# Reshaping a nanobody against a plastocyanin/azurin family protein

The starting design is a nanobody that sets its three binding loops, the CDRs, against a largely loop-built surface of its target, a plastocyanin/azurin family copper-binding protein from Burkholderiaceae. All structures and binding effects here are model predictions, and experiments might disagree.

Target: MQGHMQTQTQSPNAAVIRNFMFMPMAMTVKAGSTVTWKNLDGEPHTVVNDAGMFRSAALDQNDTYQFRFDKPGIYKIFCGIHPNMKQTITVQ

Starting nanobody: EVQLAESGGGLVEPGGSLRLSCAASGRTGNIILMGWGRQAPGKQRELVATISSSGITMYVDSVKGRFTISRDNAKNTVYLQMNSLKPEDTAVYYCNAVSRIASKLYERSWGQGTQVTVSS

Co-folded model of the target and the binder:
Amino acid sequence: MQGHMQTQTQSPNAAVIRNFMFMPMAMTVKAGSTVTWKNLDGEPHTVVNDAGMFRSAALDQNDTYQFRFDKPGIYKIFCGIHPNMKQTITVQ
Amino acid sequence: EVQLAESGGGLVEPGGSLRLSCAASGRTGNIILMGWGRQAPGKQRELVATISSSGITMYVDSVKGRFTISRDNAKNTVYLQMNSLKPEDTAVYYCNAVSRIASKLYERSWGQGTQVTVSS
């Protein structure tokens, strides 16, 4: 990231859950990176990999979940409470 | 514990309408989400529509614009208005509720199901 931002910005390995969506819906990270999800909705959400590799506890507002992606690949993410909410993480 | 009772299924012609109802009883104060899933023959059950305790609705793309979920908080009842029905909507429709059962722990419960058949 070039330059210093004085306002709130999203780091390259950060995701948020807002308006019943994962944001960004698609992201790419390097192998060995830790991704942090933060729930900004007042409704609870979970972070679940569709292949069953990980599943968060329910995240209330402002709760976070972290997962370290060591293996390259394409990881499909959804909310277990609201399964229509989807995200794709590409690990390179 | 939450008990779910569905009604309103039946046989209808393509283009027709049906309204499903689901009444929740028991420990309903912990419910944070209610909704409908469906299971067509030979397919996995899929969630179709949900409504949160604050009234936020979500739908799968295949039913957007045709199905409407609503709730009556006084009766702990949710409804699925199904319009413009198609043969591919044929399925057993299951009511479900998501309840908080502990700190950070949620459980989804399902009803017994009601058959919807769309055929000419």

Numbering is sequential along each chain, without an antibody scheme. The binder's CDR1 rests on the target's Pro44, Ile81 and His82. CDR2 covers the target's Phe20 and hydrogen-bonds to Glu43, while CDR3 reaches from Asp60 and Asp63 across to Gly80 and Ile81. The starting design is the first running best.

## M58H and K104W

In CDR2, Met58 packs against the target's Phe20, His82 and Met85. In CDR3, Lys104 forms salt bridges with the target's Asp60 and Asp63 and a backbone hydrogen bond with Ala58. What would you expect from M58H with K104W?

Expect weaker binding, with no reliable pose. Tryptophan cannot pair with acidic groups as lysine does, and histidine is more polar than methionine, so either mutation could be responsible.

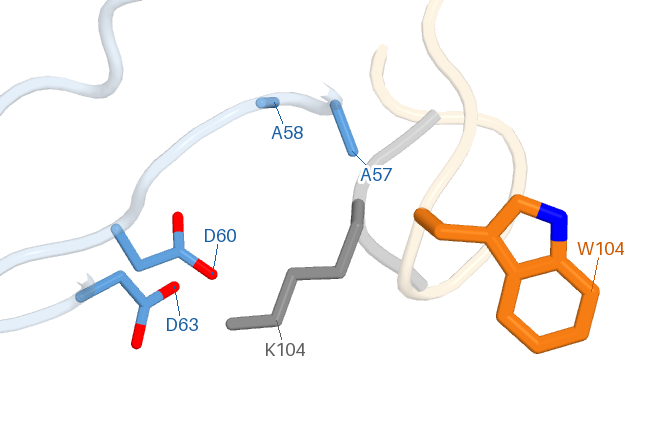
K104W near the target's Asp60 and Asp63, with the candidate laid onto the earlier pose (old side chain gray, new orange, target residues blue). These views use one predicted model apiece and draw its polar contacts as dashes; only those that persist from model to model count as bonds in the text.

## L33S, S54H and Y106W

Leu33 in CDR1 lies against the target's Ile81 and His82, Ser54 in CDR2 hydrogen-bonds to its Glu43, and Tyr106 in CDR3 covers its Pro44, Ala58 and Ile81. Is predicted binding lower or higher after these mutations?

Neither; it is essentially the same. Ser33 makes little contact, His54 bonds to and packs against Glu43, and Trp106 shifts onto the target's Thr46, Gly80 and Ile81. Gains and losses may cancel.

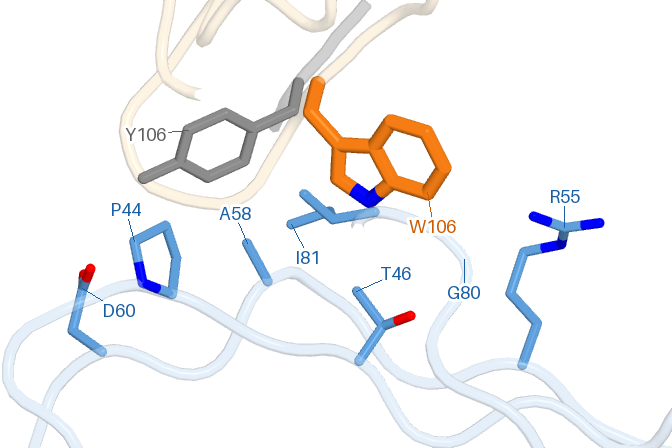
Y106W among the target's Pro44, Thr46, Gly80 and Ile81.

## Y106S

The ring of Tyr106 spans the target's Pro44, Ala58 and Ile81. How does Y106S stack up against the running best?

It falls behind in predicted binding, and its placement is uncertain. This lone mutation suggests that the hydrophobic patch needs more cover than serine offers.

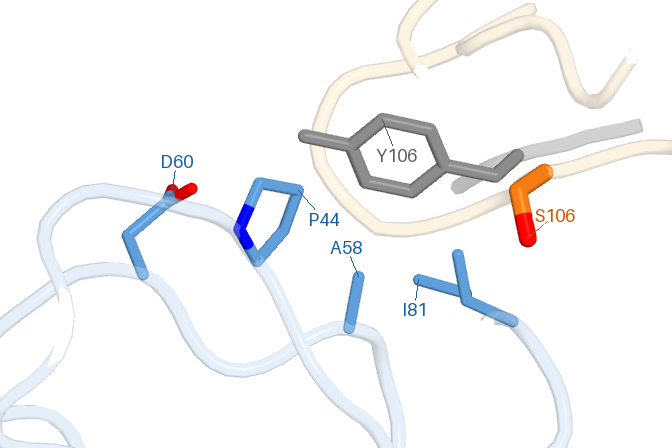
Y106S beside the target's Pro44, Ala58 and Ile81.

## R100M

Arg100 in CDR3 forms a salt bridge with the target's Asp60. If we introduce R100M, does predicted binding go down?

No, it holds steady. Met100 only grazes the target's Pro44 and Ala58. The bridge appears dispensable, perhaps because Lys104 also pairs with Asp60.

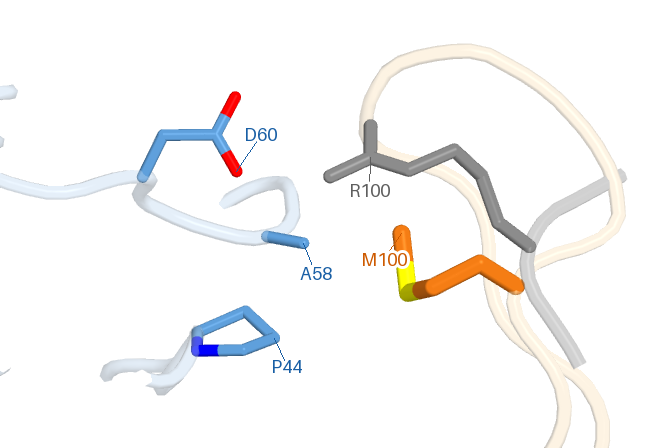
R100M near the target's Pro44, Ala58 and Asp60.

## L33I, S52D and Y106P

Leu33 and Tyr106 both touch the target's Ile81, and Ser52 in CDR2 hydrogen-bonds to its Glu43. Which word fits this candidate's predicted binding, stronger or weaker?

Weaker, by far, and no dependable pose emerges. Aspartate could repel Glu43, while proline removes the aromatic ring and constrains the loop. The individual effects cannot be separated.

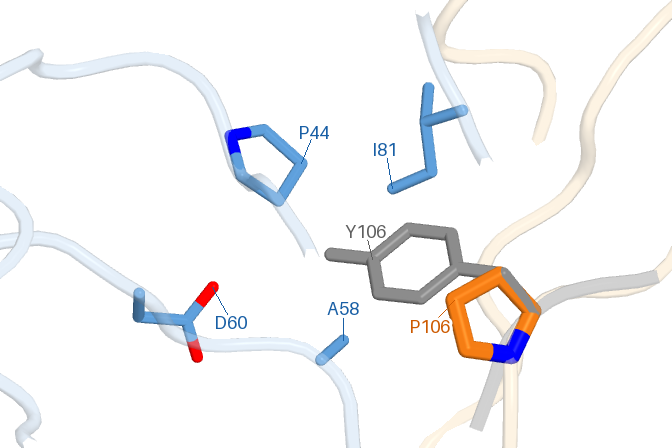
Y106P near the target's Pro44, Ala58 and Ile81, with the candidate laid onto the earlier pose.

## L33T, I56Y and M58L

Leu33 contacts the target's Ile81 and His82, while Ile56 and Met58 in CDR2 share its Phe20. Is this candidate worth synthesizing for tighter binding?

Probably not; predicted binding looks unchanged. Thr33 keeps Ile81, Tyr56 keeps Phe20, and Leu58 keeps the target's His82 and Met85. The binder's Ser52 and Val98 gain packing on Phe20 and Ile81 respectively, perhaps offsetting what is lost.

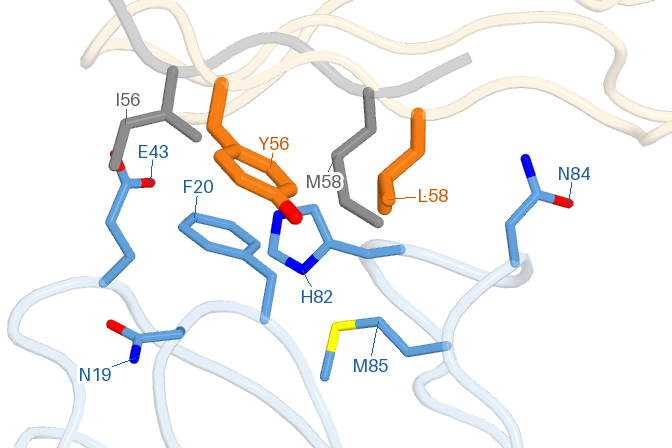
M58L and I56Y around the target's Phe20, His82 and Met85.

## M58L, S99T and Y106W

Met58 rests on the target's Phe20, His82 and Met85, and Tyr106 on its Pro44, Ala58 and Ile81. Ser99 in CDR3 has no stable contact. What should we expect from changing all three?

Expect stronger binding; this becomes the running best. Leu58 packs against Phe20 and His82, and Trp106 against the target's Thr46, Gly80 and Ile81. Thr99 still has no stable contact, and Lys104 loses its bridge to the target's Asp60. Packing may fit better, but M58L and Y106W each appeared in a level candidate, so neither earns sole credit.

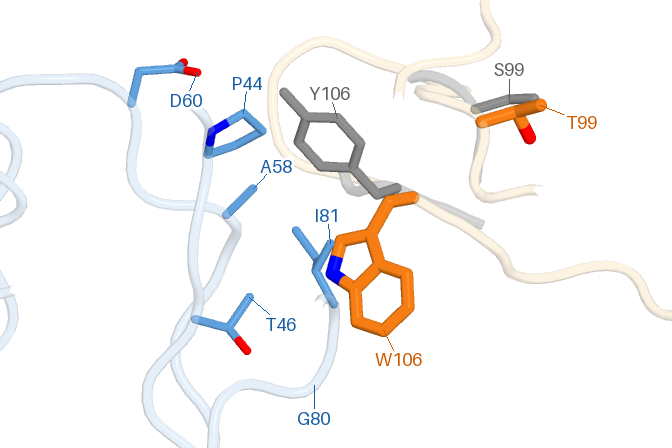
Y106W and S99T, with the target's Thr46, Gly80 and Ile81.

## S52I and R108F

Ser52 hydrogen-bonds to the target's Glu43, and Arg108 in CDR3 to the target backbone around Gly80. Do these mutations leave predicted binding lower or higher?

Much lower, without a trustworthy pose. Neither new side chain can donate a hydrogen bond, a likely cost at both sites.

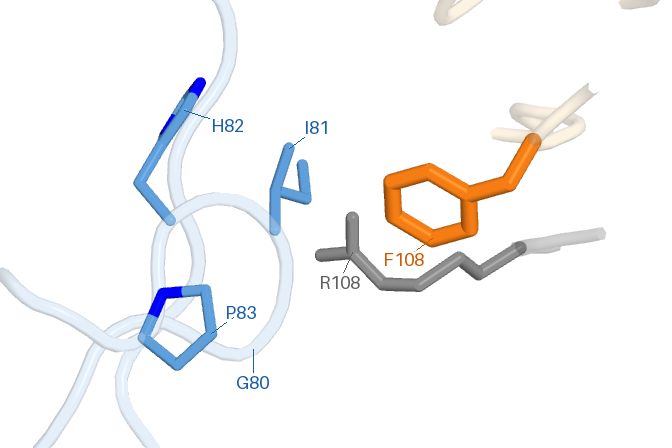
R108F beside the target's Gly80, Ile81, His82 and Pro83.

## I32L, L33A and I56M

In the running best, CDR1's Ile32 only brushes the target's Glu43 and Pro44. Leu33 packs against its Ile81 and His82, and Ile56 against its Phe20. How does this candidate compare?

It moves ahead in predicted binding and becomes the running best. Leu32 packs against Pro44 and Ile81, Ala33 makes slight contact, and Met56 keeps Phe20. The binder's Val98 gains Ile81, and Arg108 gains the target's Pro83. A smaller residue at 33 may let its neighbors settle closer.

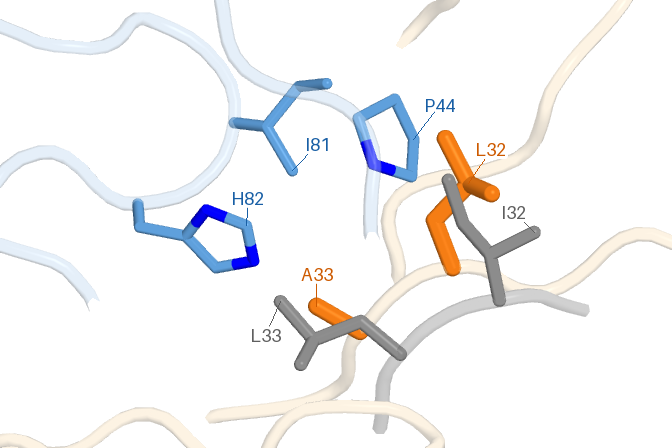
I32L and L33A facing the target's Pro44, Ile81 and His82.

## L105N

Leu105 in CDR3 has no lasting contact with the target. Does L105N make predicted binding go down?

No, it goes up, and the mutation is kept. Asn105 merely grazes the target's Ala57, but contacts shift elsewhere. Trp106 trades the target's Ile81 for Val48, and the binder's Tyr59 gains a backbone hydrogen bond to the target's Asn84, while Lys104 and Arg108 lose some contact. The benefit may be indirect, through how the loop sits.

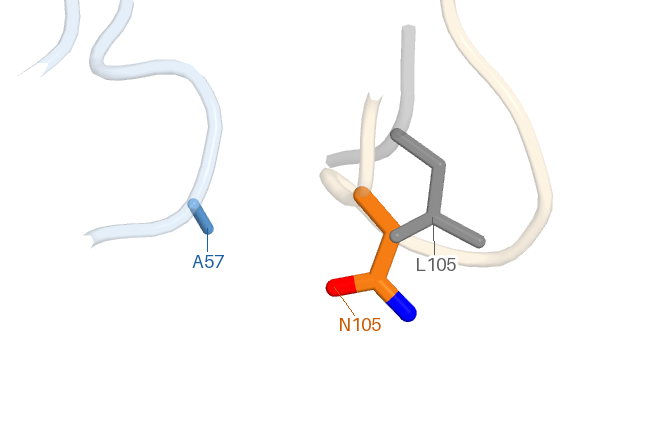
L105N beside the target's Ala57.

## S52R, K104Y and W106R

Ser52 touches the target's Phe20 and Glu43, and Lys104 again bridges its Asp60 and Asp63. Trp106 now lies among the target's Thr46, Val48, Arg55, Ala57, Ala58 and Gly80, with hydrogen bonds to Arg55 and Ser56. Is this candidate predicted to be stronger or weaker?

Far weaker, with no settled pose. Plausible causes include crowding at 52, lost salt bridges at 104, and a positive charge replacing the ring near Arg55.

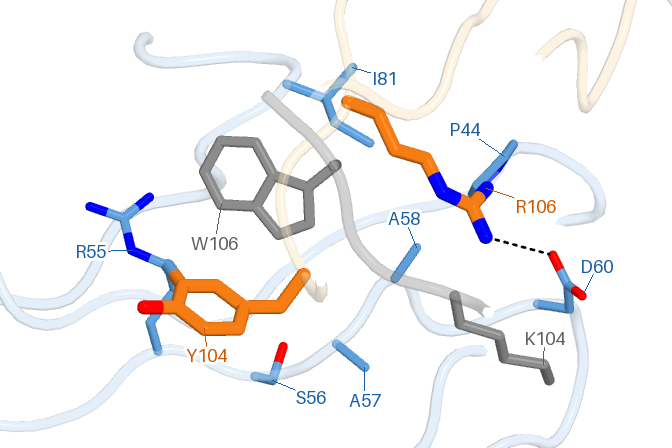
W106R and K104Y near the target's Arg55, Ala58 and Asp60.

## S53G

Ser53 in CDR2 hydrogen-bonds to the target's Glu43. Is S53G worth making for tighter binding?

Probably not, as predicted binding stays about level. Gly53 reaches Glu43 through its backbone, so the hydroxyl seems unnecessary. Leu58 gains packing on the target's Asn84, while Lys104 loses its bridge to the target's Asp60.

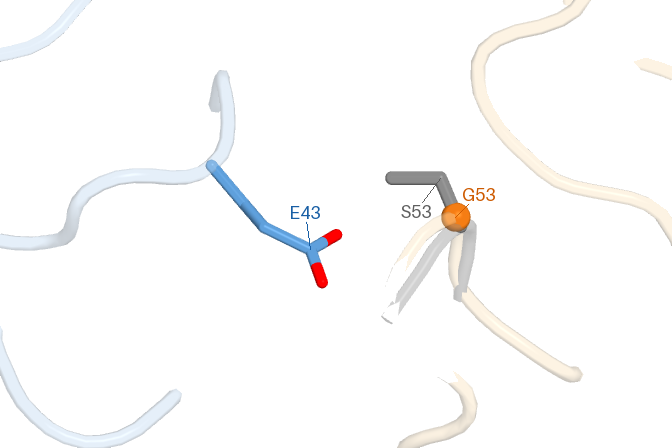
S53G beside the target's Glu43.

## S53L and Y59P

Ser53 bonds to the target's Glu43, and the backbone of Tyr59 in CDR2 bonds to its Asn84. What would you expect from this pair?

Expect stronger binding, and both mutations are carried forward. Leu53 and Pro59 hold the same partners through their backbones. Leu58 gains Asn84, but it also did so with S53G, so contacts do not explain the improvement. Proline might stiffen the backbone helpfully.

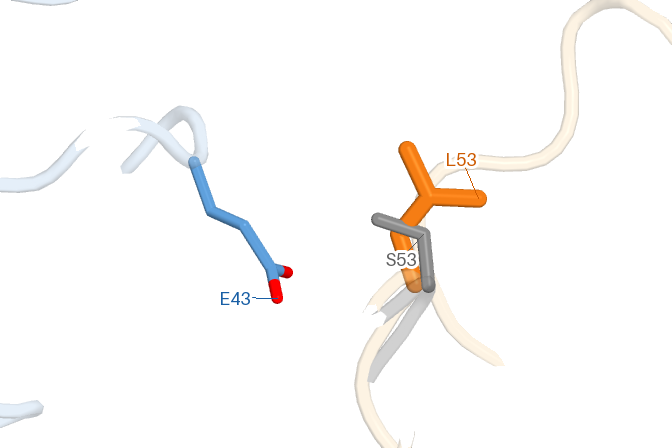
S53L beside the target's Glu43.

## W106S and R108Q

Trp106 covers the patch around the target's Thr46, Val48 and Ala57, and Arg108 bonds to the backbone of its Gly80. Is predicted binding lower or higher afterward?

Much lower. Ser106 scarcely reaches the target's Ile81, and Gln108 only skims Gly80. Small packing gains by Leu47 and Lys104 do not compensate. Losing the ring probably matters, as with Y106S, though R108Q may contribute.

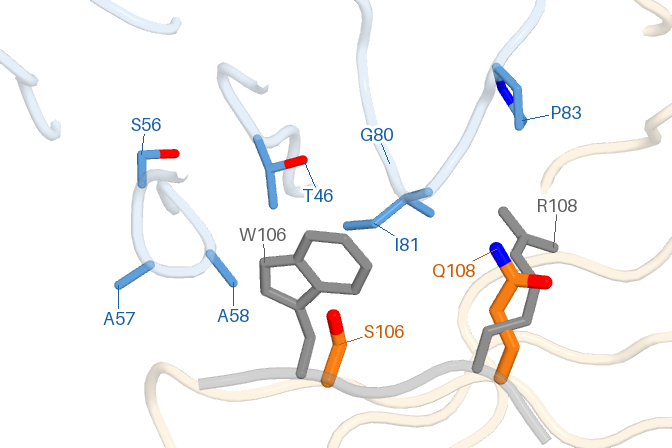
W106S and R108Q near the target's Thr46, Ala57, Gly80 and Ile81.

## S52N and V98I

Ser52 sits against the target's Phe20 and bonds to its Glu43, while Val98 in CDR3 packs against its Ile81. Where does this candidate stand against the running best?

Far behind in predicted binding. Asn52 keeps both partners, but the backbones of Leu53 and Ser54 lose their bonds to Glu43. Ile98 makes only glancing contacts, and Leu32 loses Ile81. Even slight added bulk may push a snug interface apart.

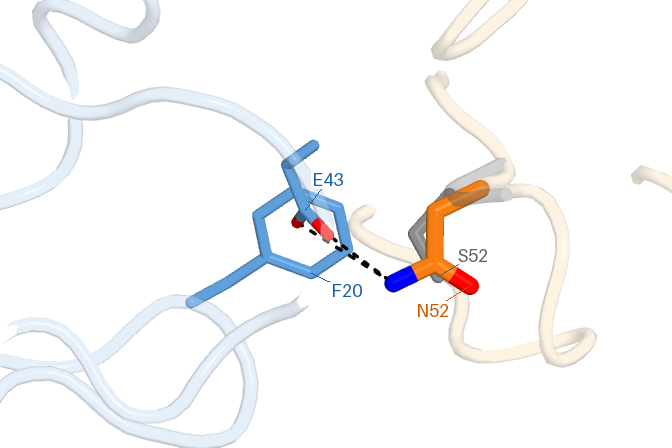
S52N beside the target's Phe20 and Glu43, with the old binder laid onto the new pose.

## L32S, A33V and L53H

Leu32 packs against the target's Pro44 and Ile81, Ala33 lightly touches its Ile81 and His82, and Leu53's backbone bonds to its Glu43. Do these mutations lower predicted binding?

Yes, it drops sharply. Val33 packs against Ile81 and His82, but Ser32 has no stable contact and His53 hardly reaches Glu43. Asn105 also loses a hydrogen bond it had formed with the target's Arg55. Removing Leu32's hydrophobic cover is one plausible cause.

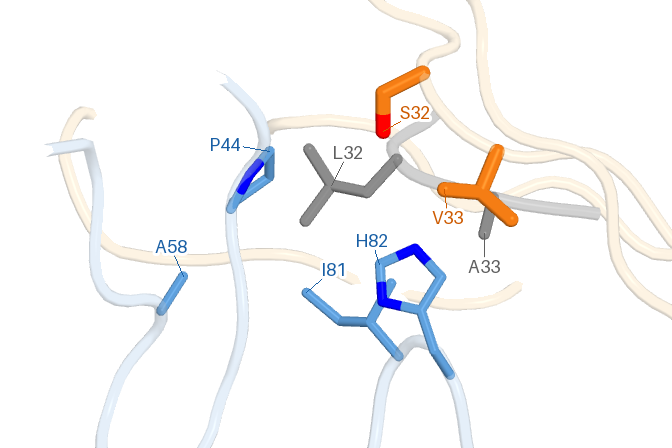
L32S and A33V facing the target's Pro44, Ile81 and His82.

## S52R, P59Y and K104F

Ser52 contacts the target's Phe20 and Glu43, Pro59's backbone bonds to its Asn84, and Lys104 bridges its Asp60 and Asp63. Is predicted binding stronger or weaker here?

Much weaker, and the pose is unreliable. Tyr59 was tolerated earlier, so suspicion falls mainly on bulk at 52 and lost charge at 104.

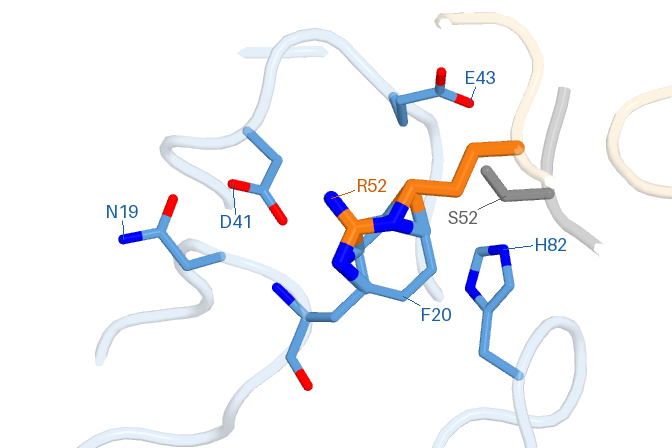
S52R near the target's Phe20, Asp41 and Glu43.

## A33Y, L53R and V98Y

Ala33 and Val98 sit by the target's Ile81, and Leu53's backbone bonds to its Glu43. Would this candidate be worth synthesizing?

No, it is predicted to bind far worse and finds no convincing pose. Two tyrosines may overcrowd the space around Ile81, though Arg53 could share the blame.

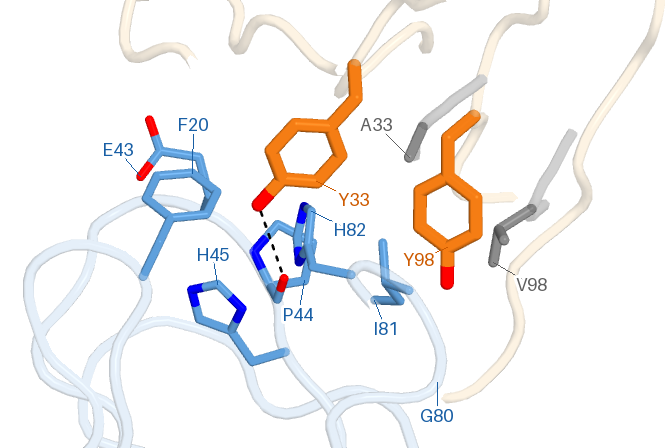
A33Y and V98Y near the target's Pro44, Ile81 and His82.

## What this target wants from a binder

The overall best carries I32L, L33A, S53L, I56M, M58L, Y59P, S99T, L105N and Y106W. It is predicted to bind far better than the start, with a confidently modelled interface.

Final nanobody: EVQLAESGGGLVEPGGSLRLSCAASGRTGNILAMGWGRQAPGKQRELVATISLSGMTLPVDSVKGRFTISRDNAKNTVYLQMNSLKPEDTAVYYCNAVTRIASKNWERSWGQGTQVTVSS

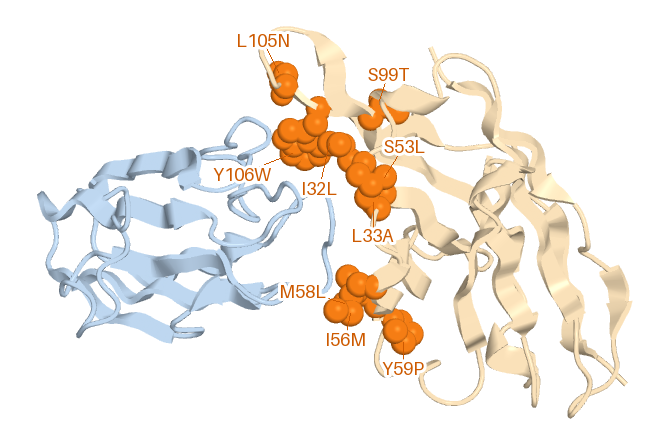
The final complex, target pale blue and binder pale orange, with side chains that differ from the start as orange spheres.

The predictions favor a large aromatic at binder position 106, with tryptophan covering the target's Thr46, Val48 and the stretch from Arg55 to Ala58. They favor Leu32, small Ala33 and compact Val98 around the target's Pro44 and Ile81, and hydrophobic side chains at 56 and 58 against its Phe20 and His82. Polar Asn105 is preferred over leucine.

The target's Glu43 is well served by small Ser52, Ser54 and the CDR2 backbone, and its Asn84 by the backbone at 58 and 59. The predictions also favor keeping Lys104 beside the target's Asp60 and Asp63 and Arg108 beside its Gly80, while Arg100 appears replaceable.

They disfavor losing the ring at 106, enlarging 52 or 98, making 32 small and polar, and putting an aromatic at 104. Only the first was tested by a lone mutation, so the other warnings are less certain.